Designing a minibinder against an Enterococcus cyclophilin-like domain

The site on this Enterococcus cyclophilin-like domain-containing protein poses a mixed chemical problem. It combines methionine, proline and aromatic side chains, which offer nonpolar surface to bury, with charged and polar groups, many of them on loops. A binder has to cover the former while leaving the latter either a partner or access to water.

Target sequence: MRINMFIGDHPYPVLLNDSQAAKDFYRLLPLNVTLNEYNGTEKICHLSERLDVRDSPKGMTAESGQLNYYTPMGNLCLFYKAFPYSQGLVNLGSMEEVIPFEKYSENIFVSFRQMHE

Starting binder, 92 residues: MKVITIEIPTKNLEEAKKIVEKLKKILEELKKEGVIKKFGVFHPEEVEGLSEEEYNEKMKEHSELKKNPNAVIVNVFDDGTIVIEINIKEEN

Computed backbone of the complex, before any changes:
């Protein structure tokens, strides 16, 4: 499944995996949210609905460009730096392009939208 | 700073909640005695009903606890797993 994350008018493609969590996230779209800076490694926002993570590993090491979900706090997290193994962290997919989030120290408004076709 | 992680598997979220309530009482006593400085408990059911503002405050609390060298963080998972992170200040 491919989606777009829009920052302003610029689309950034995201390739979602086949997990149930990724399918659940896809069904929530369109989603207009503010991604807040967190830890200097990621941007986050709360999801109003919990994703089904039963078919996902219990945790993972995060890498730059990953769109992940953190189950204890129910947040979407878009990583722009690596982060050590975290139990409860689930990969939904990856950005196809590198975003220089080091230049965006503030919160950013984005729109996640399904890519039809 | 060192982080000690303790994982406690339980049958389900209901059993985990009962155990966490007992853990909270112990952590309150330790905080009162000055053994730990702060603690927080986090689980998905707690955050589902929060406004965006309340959620952002809760996430800020979570982040601040992870950086505090005398804090304890308790994360509760939907499958009943409890993960306790203990931050220890290094003095060497």
């Amino acid at each position: 499944m491919r989606i777009n994350m829009f920052i302003g008018d610029h689309p950034y493609p995201v390739l979602l995996n086949d997990s149930q969590a990724a399918k659940d996230f896809y069904r929530l779209l369109p989603l207009n949210v503010t991604l807040n800076e967190y830890n200097g490694t990621e941007k986050i926002c709360h999801l109003s609905e919990r994703l089904d993570v039963r078919d996902s590993p219990k945790g993972m090491t995060a890498e730059s460009g990953q769109l992940n979900y953190y189950t204890p706090m129910g947040n979407l997290c878009l990583f722009y730096k690596a982060f050590p193994y975290s139990q409860g962290l689930v990969n939904l997919g990856s950005m196809e392009e590198v975003i220089p989030f080091e230049k965006y120290s503030e919160n950013i408004f984005v729109s996640f939208r399904q890519m039809h076709e | 700073m060192k982080v000690i992680t303790i994982e406690i598997p339980t049958k389900n979220l209901e059993e985990a909640k009962k155990i966490v309530e007992k853990l909270k009482k112990i952590l309150e006593e330790l905080k009162k005695e000055g053994v730990i400085k702060k603690f927080g408990v986090f689980h998905p059911e707690e955050v589902e009903g929060l406004s965006e503002e309340e959620y952002n405050e809760k996430m800020k609390e979570h982040s601040e606890l992870k950086k505090n060298p005398n804090a304890v963080i308790v994360n509760v998972f939907d499958d009943g797993t409890i993960v306790i992170e203990i931050n220890i200040k290094e003095e060497n």

All structures and outcomes here are model predictions, and experiments might show something different.

In the starting complex, binder F42, V47, Y55, K58, M59 and H62 gather around target M73, and the binder's third helix also reaches target Y38, I44 and H46. Binder E48 and D78 form salt bridges with target R50, while the third and fourth strands meet target Y70, P72, Q87 and G88. Each substitution is made in the binder, on the best design so far, and judged against it.

Design 1. E48R makes the modelled interaction much weaker. In the binder's second helix, E48 forms a salt bridge with target R50; with arginine there, the binder has no reliable placement on the target. The likely cause is the charge reversal, which turns an attraction into a repulsion. The starting design stays.

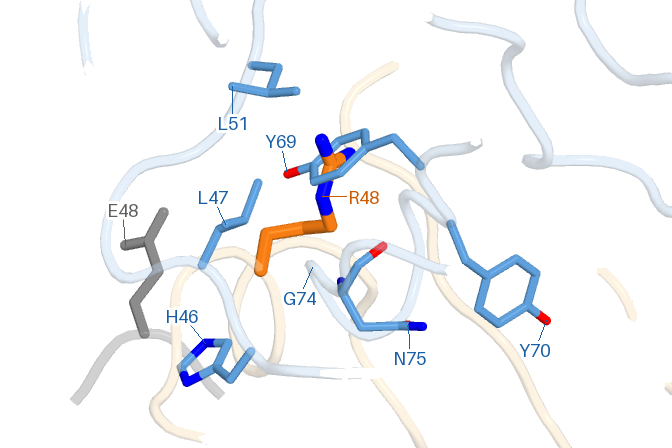
E48R laid onto the earlier design's pose near target H46, Y69, Y70 and N75, with the old side chain in gray, the new one in orange and target residues in blue. Throughout, dashed lines are the polar contacts of just the one model drawn; the description keeps to bonds found in a majority of the models.

Design 2. With F77K, the modelled interaction weakens. The phenylalanine, on the third strand, lies against target P72, Q87 and G88, whereas the lysine variant cannot be docked with confidence. A flat ring suits proline and glycine surfaces, and a flexible, charged chain is probably a poor cover for them. F77 is retained.

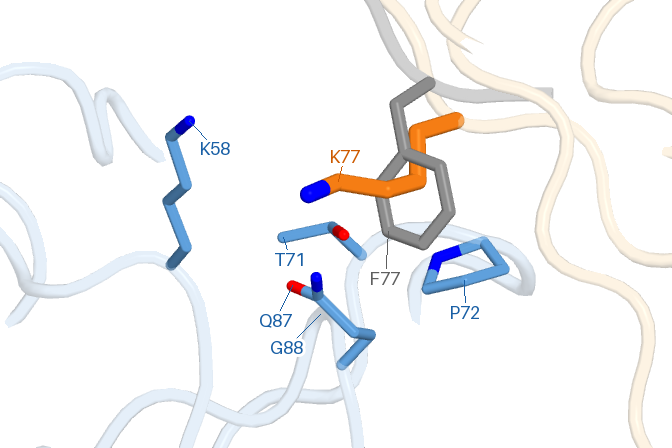
F77K with target K58, T71, P72, Q87 and G88.

Design 3. P44Q strengthens the modelled interaction. Proline and glutamine both rest against target R50 from the second helix, and elsewhere binder F77 loses its contact with target Q87, so the contacts do not explain the gain. A slender, flexible polar residue may simply fit better beside the arginine. This becomes the best design so far.

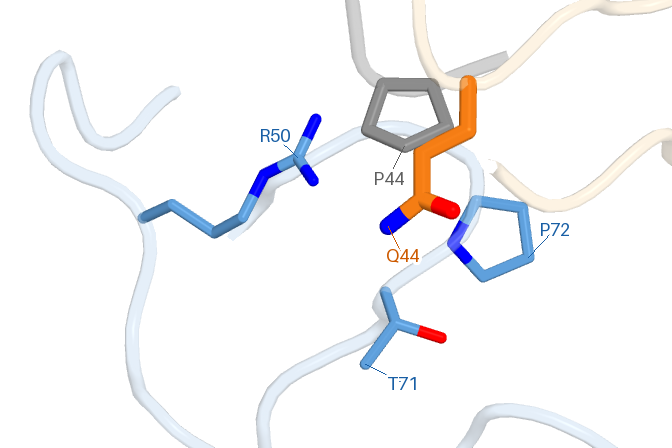
P44Q with target R50, T71 and P72.

Design 4. M59F leaves the modelled interaction much weaker. From the third helix, methionine touches target Y38, I44 and M73. Phenylalanine keeps these and adds target N75, and binder K67 gains a hydrogen bond to target N39, but binder F42 comes away from M73. I suspect that the rigid ring disturbs the fit around M73 where a pliable methionine can adapt. M59 stays.

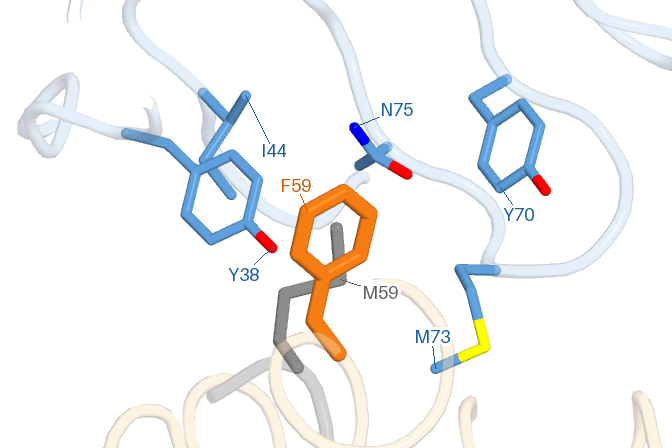
M59F with target Y38, I44, Y70, M73 and N75.

Design 5. The modelled interaction gets much weaker with E85R. The glutamate, on the fourth strand, only grazes target Y70, S86 and Q87. Arginine lies against target F83 instead, and binder Q44 loses contact with target R50. So light an original contact hardly explains the loss, though the glutamate's charge or polarity may matter more than its contacts suggest. It is kept.

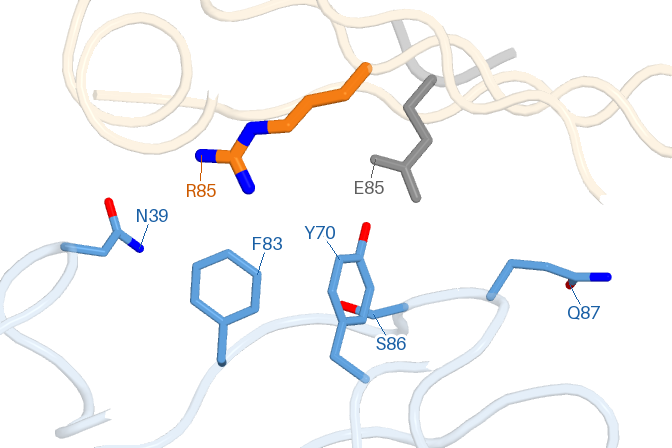
E85R with target N39, Y70, F83, S86 and Q87.

Design 6. T5S leaves the modelled interaction essentially unchanged. Threonine and serine alike just brush target Q87 from the first strand. The hydroxyl is preserved, and the missing methyl group apparently does little at the interface. The substitution is not carried forward.

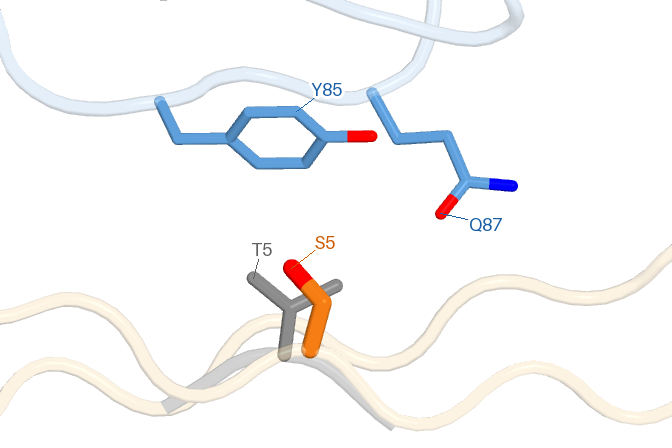
T5S with target Y85 and Q87.

Design 7. Y55S gives a weaker modelled interaction. This third-helix tyrosine lies against target H46 and M73 and hydrogen-bonds to the M73 backbone. Serine keeps only the H46 contact, and a new contact between binder M59 and H46 does not make up the difference. Serine has a hydroxyl, but presumably lacks the reach to use it here. Y55 remains.

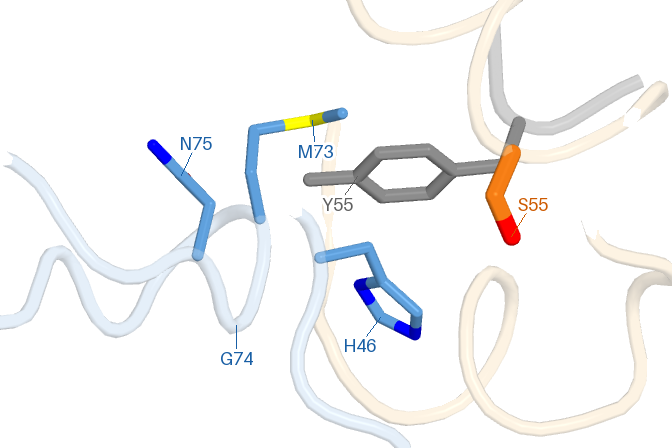
Y55S with target H46, M73, G74 and N75.

Design 8. Y55I also weakens the modelled interaction. Isoleucine touches target H46 but gives up both the packing and the hydrogen bond that tyrosine makes with target M73; elsewhere, binder F77 picks up target T71. Nonpolar bulk close to the helix seems no replacement for a long ring with a polar tip, and the tyrosine stays.

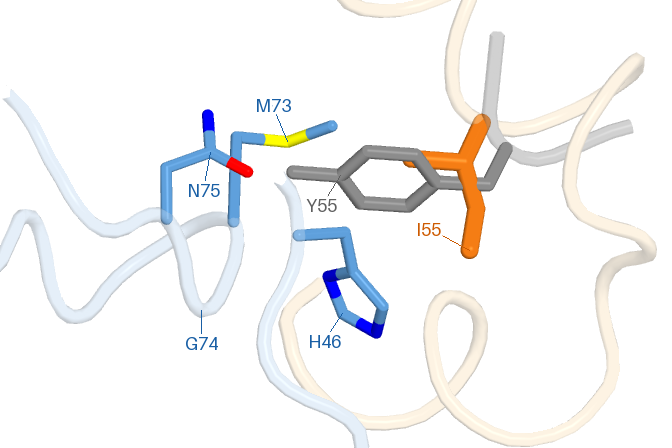
Y55I with target H46, M73, G74 and N75.

Design 9. With Q44Y, the modelled interaction gets weaker. Tyrosine keeps the glutamine's contact with target R50, adds target G74 and makes a main-chain hydrogen bond with the backbone of target P72. The added contacts do not account for a loss. Perhaps fitting a ring here strains the surrounding interface. Q44 is retained.

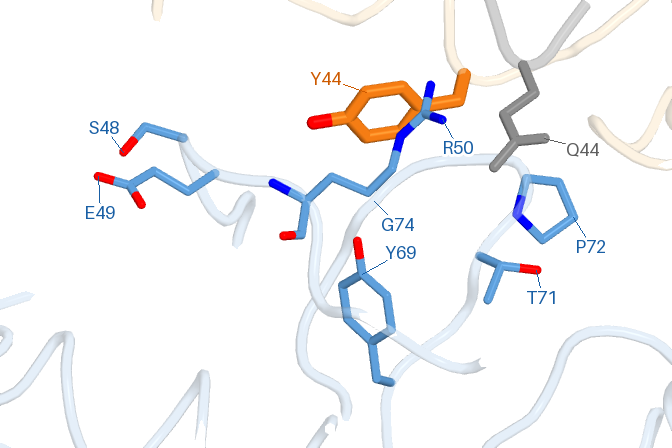
Q44Y with target R50, Y69, T71, P72 and G74.

Design 10. Y55T makes the modelled interaction weaker. Threonine holds on to target H46 but loses the tyrosine's hold on target M73. Binder Q44 gains hydrogen bonds to target Y69 and the P72 backbone and touches G74, while binder E7 loses its hydrogen bond to target Q87. Serine, isoleucine and threonine all keep H46 and lose M73, which points to M73 as the reason tyrosine is preferred. It stays.

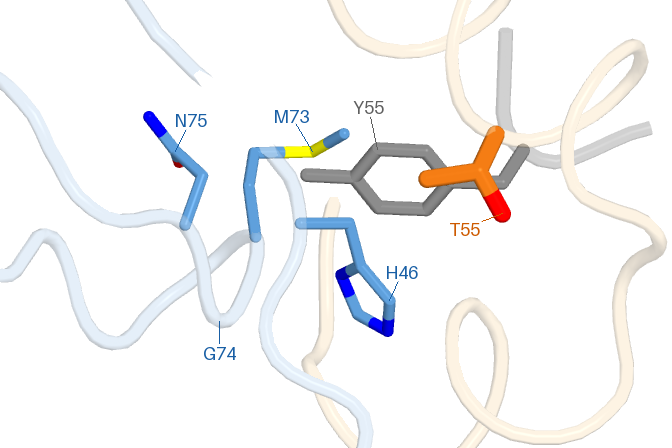
Y55T with target H46, M73, G74 and N75.

Design 11. E85L produces a much weaker modelled interaction. In place of the glutamate's glancing contacts with target Y70, S86 and Q87, there is no dependable bound arrangement at all. Since neutral leucine and positive arginine both do badly, removing the carboxylate is a plausible common cause, although the contacts do not show what it contributes. E85 stays.

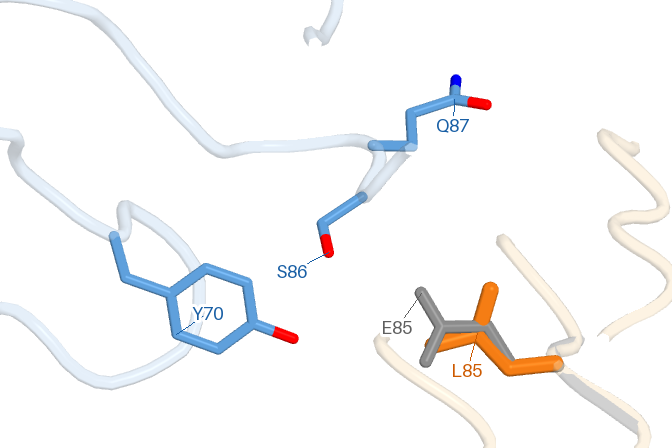
E85L laid onto the earlier design's pose, with target Y70, S86 and Q87.

Design 12. After D78Q, the modelled interaction is about the same. This loop residue trades its salt bridge with target R50 for a hydrogen bond to the same arginine. Binder E52 gains a hydrogen bond to target H46, and binder Q44 slips off R50. A neutral partner seems adequate here, perhaps because E48 still supplies a negative charge. With nothing gained, D78 is kept.

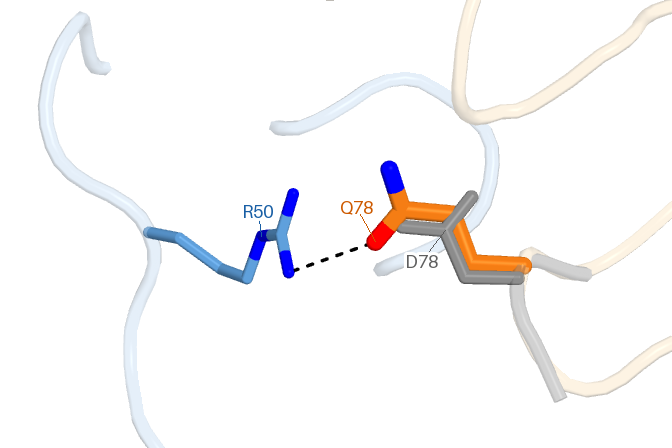
D78Q with target R50.

Design 13. V47R sharply weakens the modelled interaction. In the second helix, valine makes a simple nonpolar contact with target M73. Arginine keeps it, adds target G74 and hydrogen-bonds to target Y69 and the T71 backbone. It also brings a positive charge close to target R50, and binder Q44 loses its contact there. The repulsion probably outweighs the new bonds, so V47 remains.

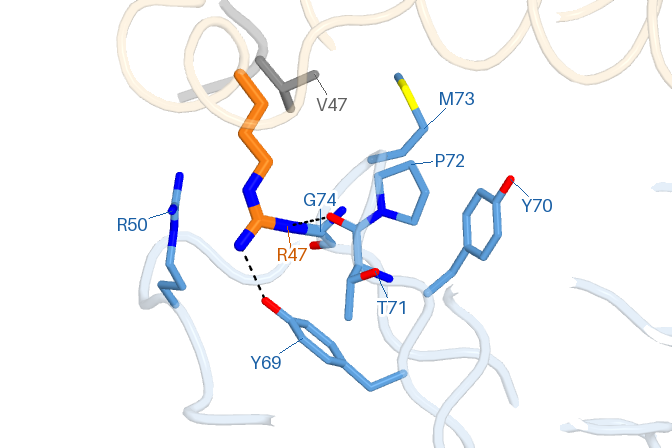
V47R with target R50, Y69, T71, M73 and G74.

Design 14. Q44F makes the modelled interaction much weaker. Where glutamine sits against target R50, phenylalanine leaves the binder without a well-defined position on the target. Both aromatic residues tried here do worse than glutamine, suggesting that a bulky ring fits poorly; tyrosine's hydroxyl may soften the penalty in these polar surroundings. Q44 stays.

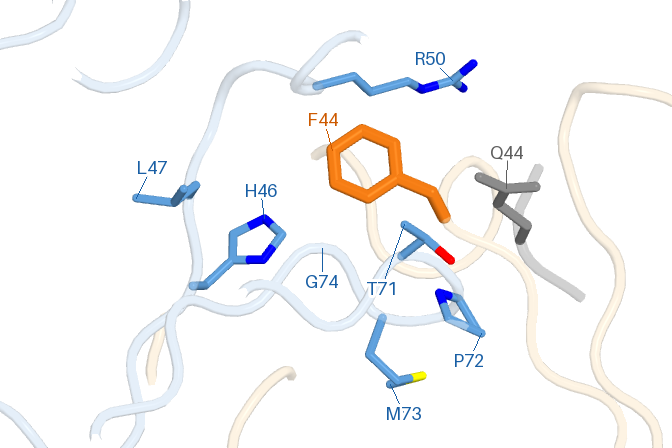
Q44F with target H46, R50, T71, P72 and M73.

Design 15. With E48D, the modelled interaction gets stronger. Aspartate preserves the salt bridge to target R50 with a side chain one methylene shorter, and the backbone of binder Q44 now hydrogen-bonds to R50 as well. The shorter acid may hold the arginine where the helix backbone can reach it. Together with E48R, this suggests that both charge and length matter. This is the new best design so far.

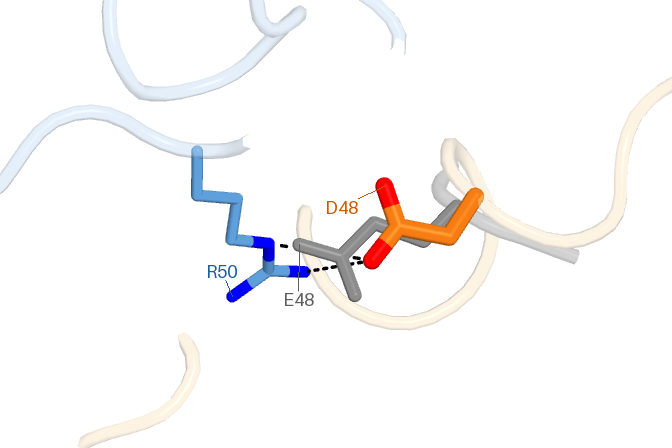
E48D with target R50.

Design 16. N56V weakens the modelled interaction. The asparagine, in the third helix, only skims target N36, and valine makes no lasting contact. Binder T5 and K58 gain contacts with target Q87 and M73, respectively, but binder Q44 loses a hydrogen bond to the target T71 backbone and binder F77 leaves target G88. The cost may be indirect, since a beta-branched residue can sit awkwardly in a helix. N56 is kept.

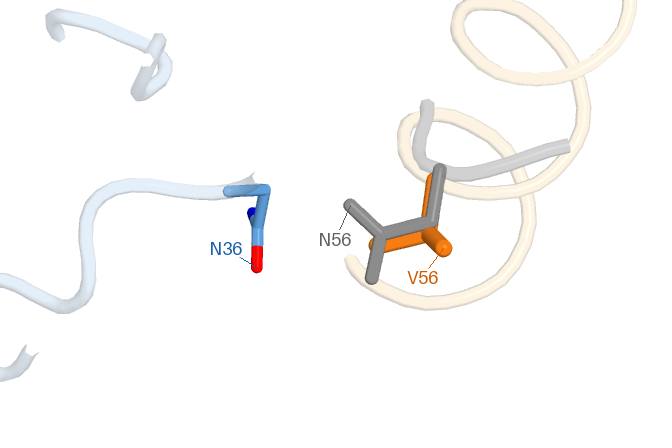
N56V with target N36.

Design 17. The modelled interaction becomes much weaker with V83E. Both residues lie against target Q87 from the fourth strand, and binder F77 gains a contact with target T71, so the contacts give no clear reason. Possibly the carboxylate is partly buried without a countercharge, or the strand misses valine's preference for sheet structure. V83 stays.

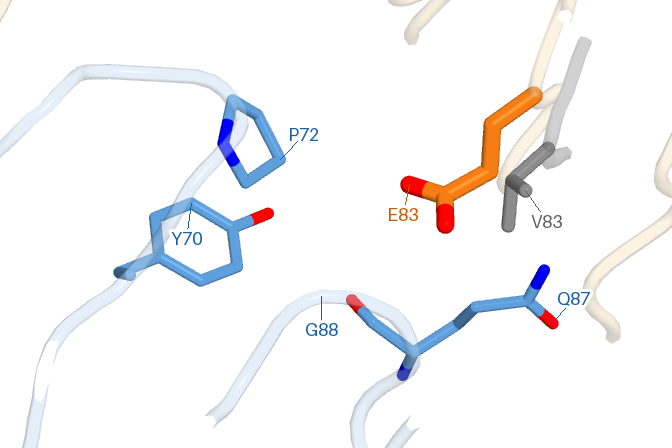
V83E with target Y70, P72, Q87 and G88.

Design 18. S63V makes the modelled interaction stronger. In the third helix, serine touches target Y38 and hydrogen-bonds to the target N39 backbone. Valine keeps only the Y38 contact, and binder H62 loses its hydrogen bond to Y38. In exchange, binder K60, K58 and M59 gain contacts with target Y38, M73 and N75, respectively. A nonpolar face against the tyrosine ring, with the helix seated more closely, appears to be worth more than the lost bonds. The substitution is carried forward.

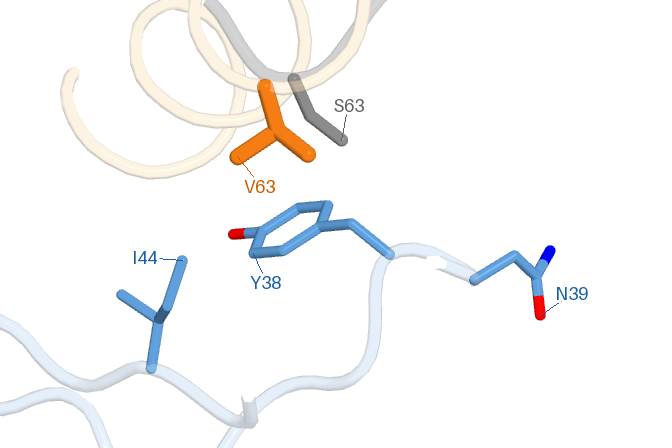
S63V with target Y38, N39 and I44.

The best design overall is design 18, which carries P44Q+E48D+S63V. Its modelled interaction is much stronger than that of the starting binder, and its interface is predicted with confidence.

Final binder: MKVITIEIPTKNLEEAKKIVEKLKKILEELKKEGVIKKFGVFHQEEVDGLSEEEYNEKMKEHVELKKNPNAVIVNVFDDGTIVIEINIKEEN

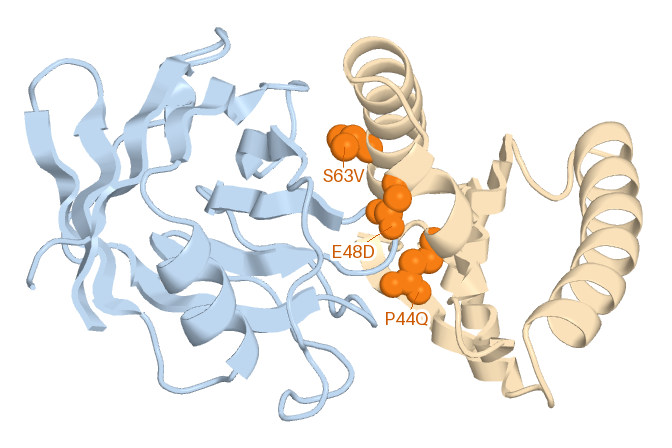
The whole final complex, with the target in pale blue, the binder in pale orange and the side chains that differ from the start as orange spheres.

The predictions favor a binder that encloses target M73, here with F42, V47, Y55, K58, M59 and H62. Binder position 55 does best with tyrosine, which both contacts M73 and hydrogen-bonds to its backbone, and position 59 with flexible methionine rather than phenylalanine. Beside this cluster, target Y38 is better served by valine than by serine at binder position 63.

Around target R50, the predictions favor a short acid at binder position 48 and glutamine at 44, while either aspartate or glutamine serves at 78. On the strands, they favor phenylalanine at 77 against target P72 and G88, and valine at 83 against target Q87. Binder E85 and N56 are worth keeping despite their slight contacts, whereas position 5 accepts threonine or serine.

The changes to avoid, by these predictions, are positive charge near target R50 at binder positions 47 and 48, aromatic rings at 44, shorter side chains at 55, lysine at 77 and glutamate at 83. Extra contacts alone are a poor guide, since several designs gain them and still have a weaker modelled interaction.